Engineer: The target is a bacterial DUF5678 domain-containing protein: MYKTKFSNDEYFRKNFTELVNKYGGLWIAIAGGKKVMVGPKHMLSEMFKKARKKFPGDTPLISPIPKKEEIQCIL

The starting antibody Fv, numbered sequentially along each chain, is: VH: EVQLVESGGGLVQPGRSLRLSCAASGFTFRSLSMHWVRQVPGKGLEWVSGITRGGFLAGYVKSVKGRFTISRDNAKNSLYLQMNSLRAEDTALYYCVKIFLDPETLRFFGSWGQGTLVTVSS VL: DIQMTQSPSTLSASVGDRVTITCRASQSFSYGLAWYQQKPGKAPKFLIYKDGNLQRGTPSRFSGSGDGTEFSLTISSLQPDDFATYYCLESGFVTLTFGQGTKVEIK

In silico complex, binder last:
């Protein structure tokens, strides 16, 4: 299962700036190394279920996407 | 079940360095952000530093920025805090902290270790 | 930066009293607010998440509420086991912000 962690985390890392610019303040579900769904906090259960259904052998990465102003405290 | 075990604290002189470690077990460490929180005995809680699950972003409270470095080794389920140029005001009990939202149950999970004491005294 | 102002700093009450602790944010935030209980010599214990949801094991006498920038923790009937310091916590993307704490002393 070499792909499960690095694939999903790598997608988030590589696309972080774009995700912040487009979807800051929302949440993302990533599975199979791909964006499965972006949505508001109240849809998290639905997003998780969709990612598990689409990639049942993978543990989805579920993460908030920070707004630009939230990341100025982060190196 | 969930365990967070801090180590590496001790008595050091101002200006010296210490490296704190946290061994984690009982959960999928690589899937969660991790944090260091400190507390002077008899005082309130202060967030010190946090790091994202992949380790690509880290944050620090202003008083430690430039002196402390948070890191993680997901293969070893370990969290670290390198503390350089220590000052008397860094004296505190340092906790390893896991906080995340479980997307399946929509509950926050918060677990704290027992803490490791750092004393900076001349 | 979000400032968390927690009040009162110290609260003295009798067993059976209804007590309320407040936490005010300097601006609204989207991740929700948690409450922690800490007894002397122990690590903090998670009580309430996402403003008003009880963590597993939290007695039903605890309740939380909030509306954007104003949040409260209520203990409906104070018990001897509730002597502790309580902290509110705001969670950002990789940051945490604690209130300064409220020490609840039992008369």

Where do they meet?

Analyst: On a largely hydrophobic target surface. Helices supply Phe12, Phe16, Leu44, Phe48 and Ile74, strands supply Trp27, Ile62 and Pro64, and charged residues include Asp9, Lys41 and Glu70. Every structure and outcome here is computed, and none is measured experimentally.

Engineer: With the starting design as the reference, what does heavy-chain Phe56Tyr do?

Analyst: It scores far below the reference. Phe56, in CDR-H2, rests against target Phe12, Arg13 and Phe16, whereas the tyrosine design has no reliable pose. The added hydroxyl may be hard to accommodate in that mostly nonpolar patch.

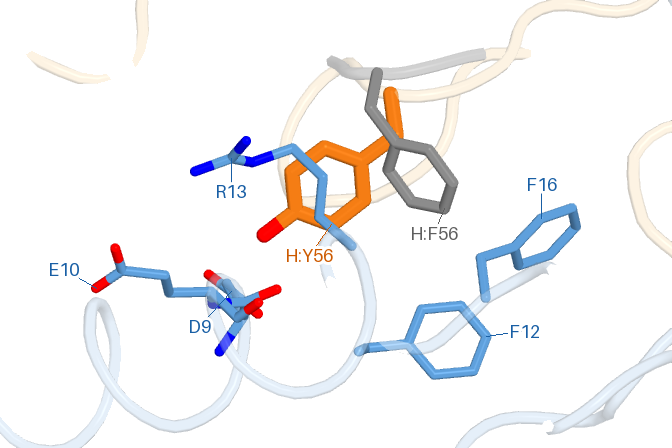
Heavy-chain Phe56Tyr near target Phe12, Arg13 and Phe16, with the old side chain gray, the new one orange and target residues blue. Dashes in these pictures mark polar contacts in a single prediction; a bond that most other predictions lack is treated as absent in the text.

Engineer: What about heavy-chain Gly54Thr together with Phe108Pro?

Analyst: The pair outperforms the reference in silico and replaces it. In CDR-H2, Gly54 only grazes target Asp9, while threonine has a side chain to lay against it. Position 108, in CDR-H3, makes no consistent contact before or after. Since the mutations arrive together, neither can take the credit.

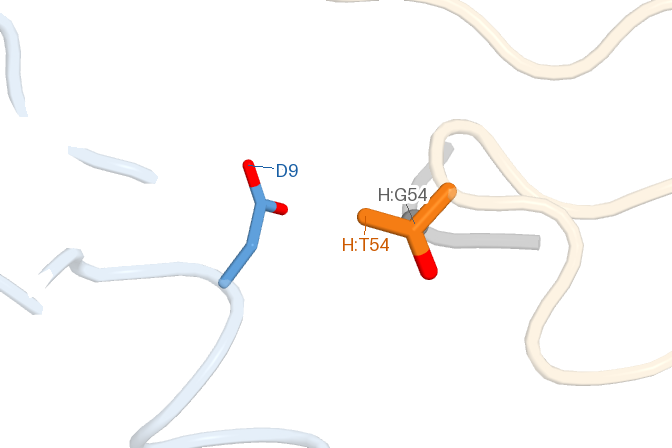
Heavy-chain Gly54Thr beside target Asp9.

Engineer: And light-chain Tyr31Asn?

Analyst: That is expected to hurt. Tyr31, in CDR-L1, packs against target Trp27, Pro64 and Glu70, hydrogen-bonds to Glu70, and uses its backbone to bond with Lys41. Asparagine merely brushes Trp27 and Lys41, probably being too short to replace the ring.

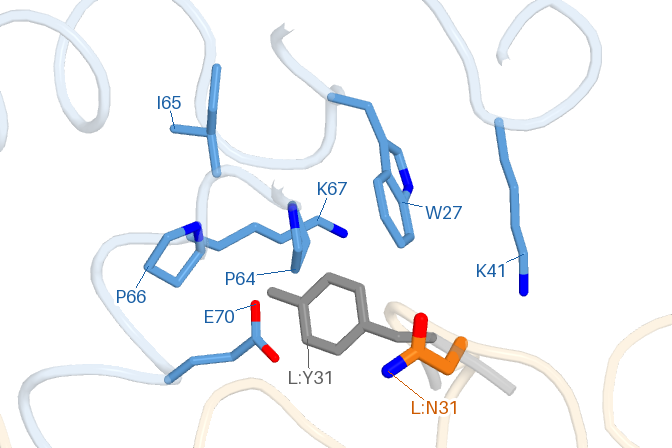
Light-chain Tyr31Asn among target Trp27, Lys41, Pro64 and Glu70.

Engineer: How does heavy-chain Leu57Glu fare?

Analyst: It is predicted to be very harmful. Leu57, in CDR-H2, lies against target Phe16, and with glutamate no trustworthy pose emerges. Burying a charge against an aromatic ring is a plausible cost.

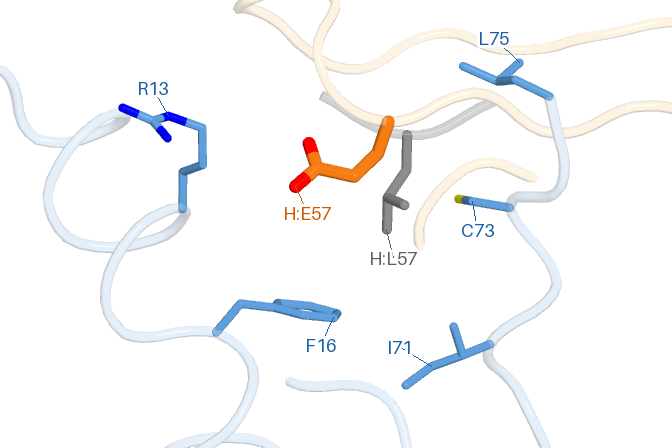
Heavy-chain Leu57Glu near target Arg13, Phe16 and Leu75.

Engineer: Heavy-chain Glu104Asp?

Analyst: It underperforms badly in silico. Glu104, in CDR-H3, hardly reaches target Phe48, while aspartate forms a salt bridge with target Arg52. Heavy-chain Leu101 and Leu106 also gain contact with target Ile62, though heavy-chain Lys65 loses its hydrogen bond to the target's Leu75 backbone. These contacts do not explain so large a drop.

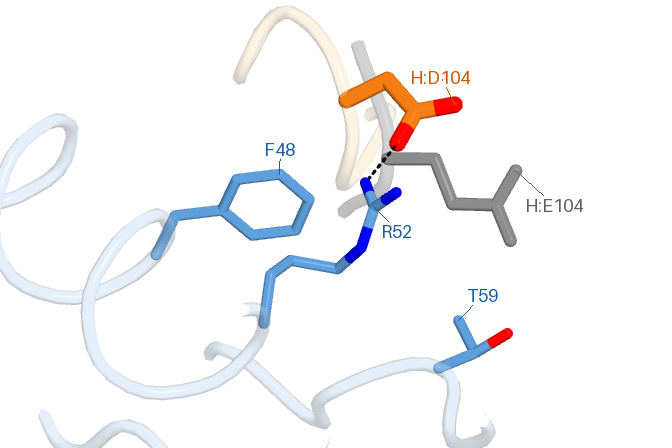
Heavy-chain Glu104Asp with target Phe48, Arg52 and Thr59.

Engineer: What happens with heavy-chain Leu106Ile?

Analyst: It is predicted to be harmless, scoring about level, so the reference stands. This CDR-H3 leucine touches target Leu44 and Ser45. Isoleucine holds no lasting contact, and light-chain Lys50 comes near the like-charged target Lys41, yet neither change shows in the outcome.

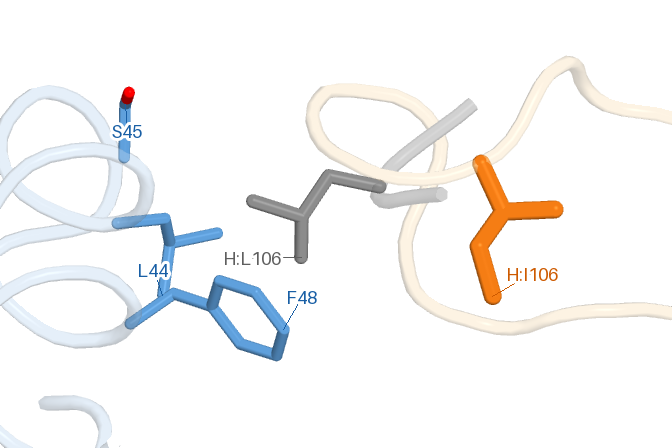
Heavy-chain Leu106Ile beside target Leu44, Ser45 and Phe48.

Engineer: And heavy-chain Phe29Ser?

Analyst: This design scores above the reference and takes its place. Neither residue at this CDR-H1 position steadily touches the target, but heavy-chain Leu101 gains packing against target Ile62. The effect may be indirect, through the way the loops settle.

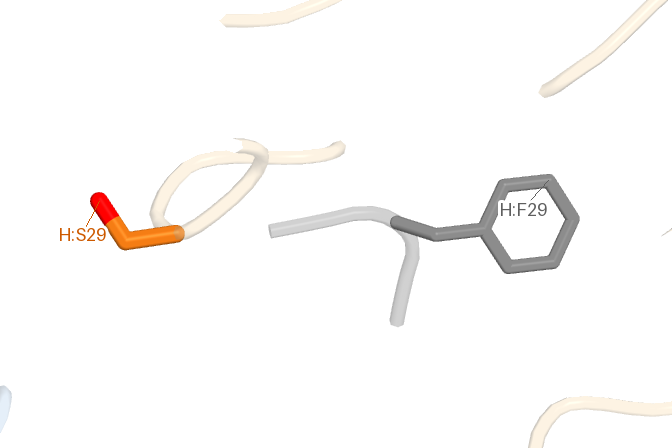
Heavy-chain Phe29Ser, with the old binder laid onto the new pose and no target residue close enough to draw.

Engineer: What does light-chain Tyr31Trp do?

Analyst: It is predicted to be harmful. Tryptophan packs against target Trp27, Lys41 and Pro64, but gives up tyrosine's hydrogen bonds to Glu70 and Lys41. Heavy-chain Lys65 also loses its bond to the target's Ile74 backbone. A larger ring seems a poor substitute for those polar links.

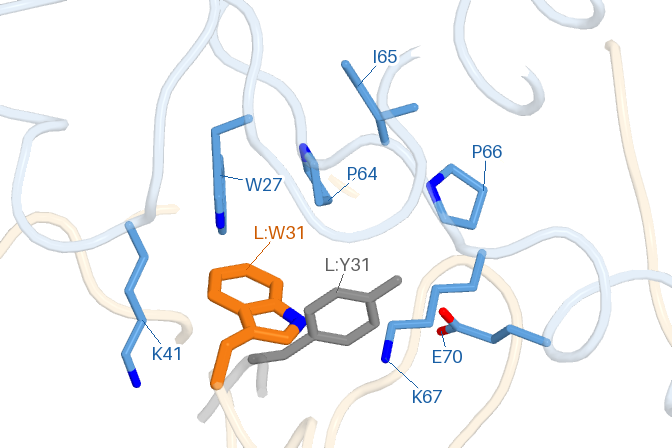
Light-chain Tyr31Trp among target Trp27, Lys41, Pro64 and Glu70.

Engineer: How about heavy-chain Leu101Ile?

Analyst: It scores below the reference. Leu101, in CDR-H3, spans target Trp27 and Ile62. Isoleucine keeps only Trp27, although heavy-chain Leu106 picks up target Phe48. Branching closer to the backbone may put Ile62 out of reach.

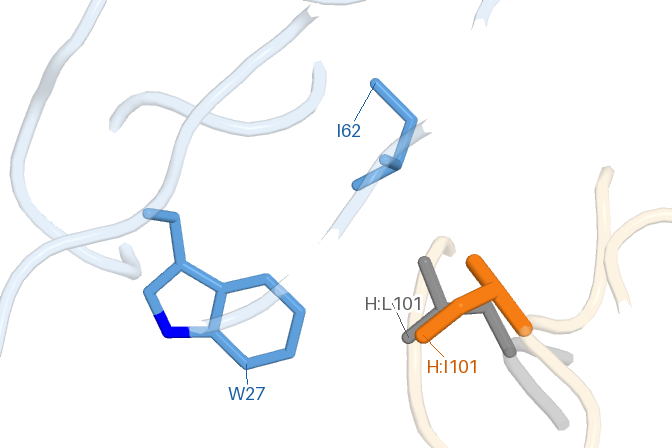
Heavy-chain Leu101Ile with target Trp27 and Ile62.

Engineer: And heavy-chain Arg30Asn?

Analyst: That is expected to help, and the design becomes the reference. Arg30, in CDR-H1, has no stable contact by this point, whereas asparagine hydrogen-bonds to the backbone of target Ile62. A short amide appears well suited to an exposed strand backbone.

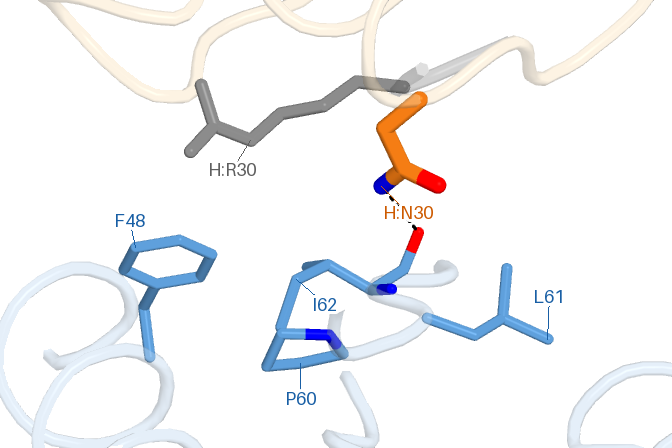
Heavy-chain Arg30Asn near target Pro60, Leu61 and Ile62.

Engineer: What does light-chain Tyr31Trp do on this reference?

Analyst: It underperforms in silico here too. Tryptophan retains only target Trp27, losing the packing against Pro64 and Glu70 and the bonds to Glu70 and Lys41. This strengthens the inference that tyrosine's particular fit matters more than bulk.

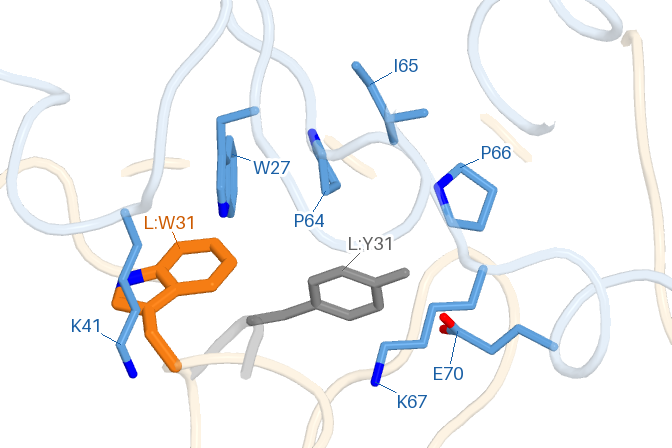
Light-chain Tyr31Trp with target Trp27, Lys41, Pro64 and Glu70.

Engineer: Light-chain Phe93Leu?

Analyst: The design falls far below the reference. Phe93, in CDR-L3, nestles against target Phe12, Phe16 and Pro66, and its backbone bonds to Glu70. Leucine keeps only Phe16 and Pro66. Heavy-chain Arg53 and Leu106 also lose target Leu61 and Ser45, respectively, and a new bond from heavy-chain Lys65 to the target's Cys73 backbone does not compensate. This aromatic cluster probably needs a full ring.

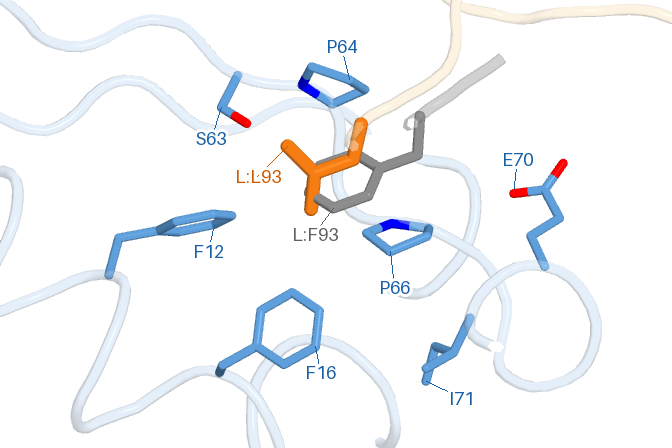
Light-chain Phe93Leu among target Phe12, Phe16, Pro66 and Glu70.

Engineer: How does heavy-chain Leu57Pro compare?

Analyst: It is expected to hurt. Proline touches target Leu75 instead of Phe16, neighbouring Phe56 loses target Phe12 and Arg13, and light-chain Phe93 loses its bond to target Glu70. Proline may distort the loop and, like glutamate, seems unable to replace leucine against Phe16.

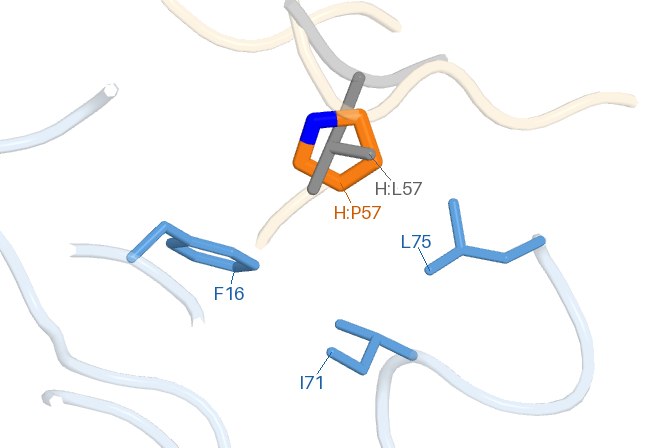
Heavy-chain Leu57Pro near target Phe16, Ile71 and Leu75.

Engineer: And heavy-chain Leu106Val?

Analyst: It underperforms the reference in silico. Valine keeps target Leu44 but drops Ser45, and light-chain Phe93 loses its bond to target Glu70. Isoleucine gives up more local packing without a penalty, so that packing alone does not explain this result.

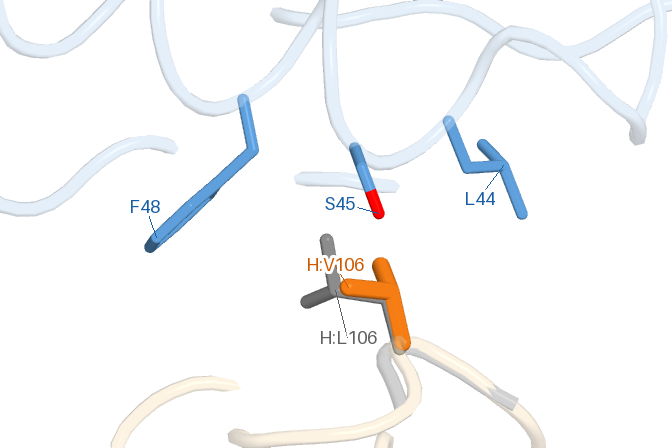
Heavy-chain Leu106Val beside target Leu44, Ser45 and Phe48.

Engineer: What about heavy-chain Ser29Thr with light-chain Tyr31Phe?

Analyst: Together they are predicted to be harmful. Ser29 skims target Thr59, and threonine makes no regular contact. Phe31 preserves the contacts with target Trp27, Pro64 and Lys41 but, lacking the hydroxyl, loses Glu70. Light-chain Phe93 loses its Glu70 bond too. That fits the other substitutions for Tyr31, although neither mutation is isolated here.

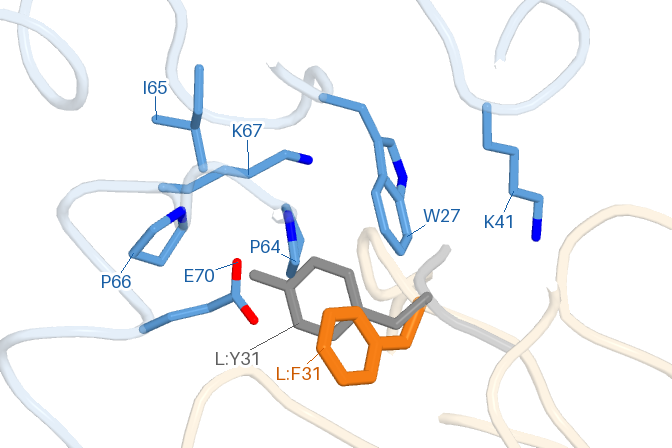
Light-chain Tyr31Phe among target Trp27, Lys41, Pro64 and Glu70.

Engineer: Heavy-chain Thr54Leu?

Analyst: It is expected to hurt greatly. Threonine sits against target Asp9. Leucine reaches Phe12 as well, but the pose shifts: heavy-chain Arg53 and Leu57 lose target Leu61 and Phe16, respectively, and light-chain Tyr31 loses its bond to target Lys41. Leucine is probably too bulky here.

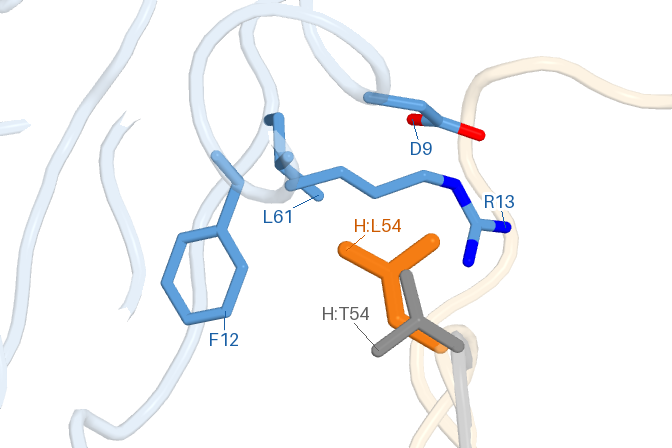
Heavy-chain Thr54Leu near target Asp9, Phe12 and Leu61, with the old binder laid onto the new pose.

Engineer: Which design comes out best overall?

Analyst: The one carrying heavy-chain Phe29Ser, Arg30Asn, Gly54Thr and Phe108Pro. It scores far above the start, with moderate confidence in its predicted interface. Its sequence is: VH: EVQLVESGGGLVQPGRSLRLSCAASGFTSNSLSMHWVRQVPGKGLEWVSGITRTGFLAGYVKSVKGRFTISRDNAKNSLYLQMNSLRAEDTALYYCVKIFLDPETLRPFGSWGQGTLVTVSS VL: DIQMTQSPSTLSASVGDRVTITCRASQSFSYGLAWYQQKPGKAPKFLIYKDGNLQRGTPSRFSGSGDGTEFSLTISSLQPDDFATYYCLESGFVTLTFGQGTKVEIK

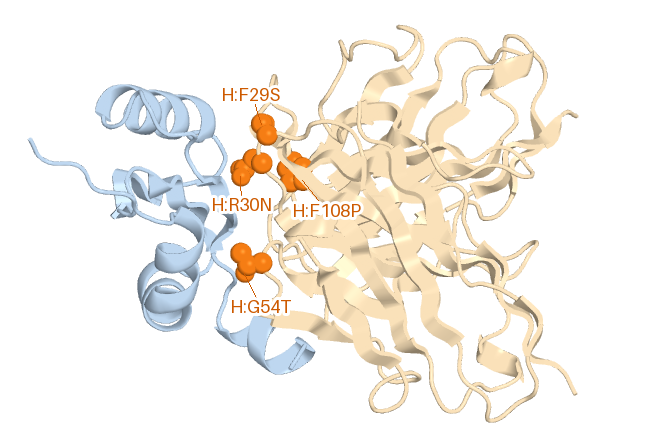
The whole final complex, with the target pale blue, the binder pale orange and side chains that differ from the start as orange spheres.

Engineer: So what does this target want from a binder?

Analyst: The predictions favor closely fitted nonpolar side chains around target Phe12 and Phe16: phenylalanine at heavy-chain 56 and light-chain 93, and leucine at heavy-chain 57. They favor leucine at heavy-chain 101 to span target Trp27 and Ile62, and tyrosine at light-chain 31, whose ring meets Trp27 and Pro64 while its hydroxyl can reach Glu70.

Compact polar residues suit heavy-chain 29, 30 and 54: serine, an asparagine bonding to the target's Ile62 backbone, and a threonine beside target Asp9. That threonine is supported only together with heavy-chain Pro108, which lies against target Trp27 in the final model. Heavy-chain 106 accepts leucine or isoleucine.

In the heavy chain, the predictions argue against a hydroxyl at 56, glutamate or proline at 57, leucine's bulk at 54, and shortening Glu104 or Leu106. They also disfavor trading away the light-chain rings at 31 and 93, even where a replacement brings a new contact.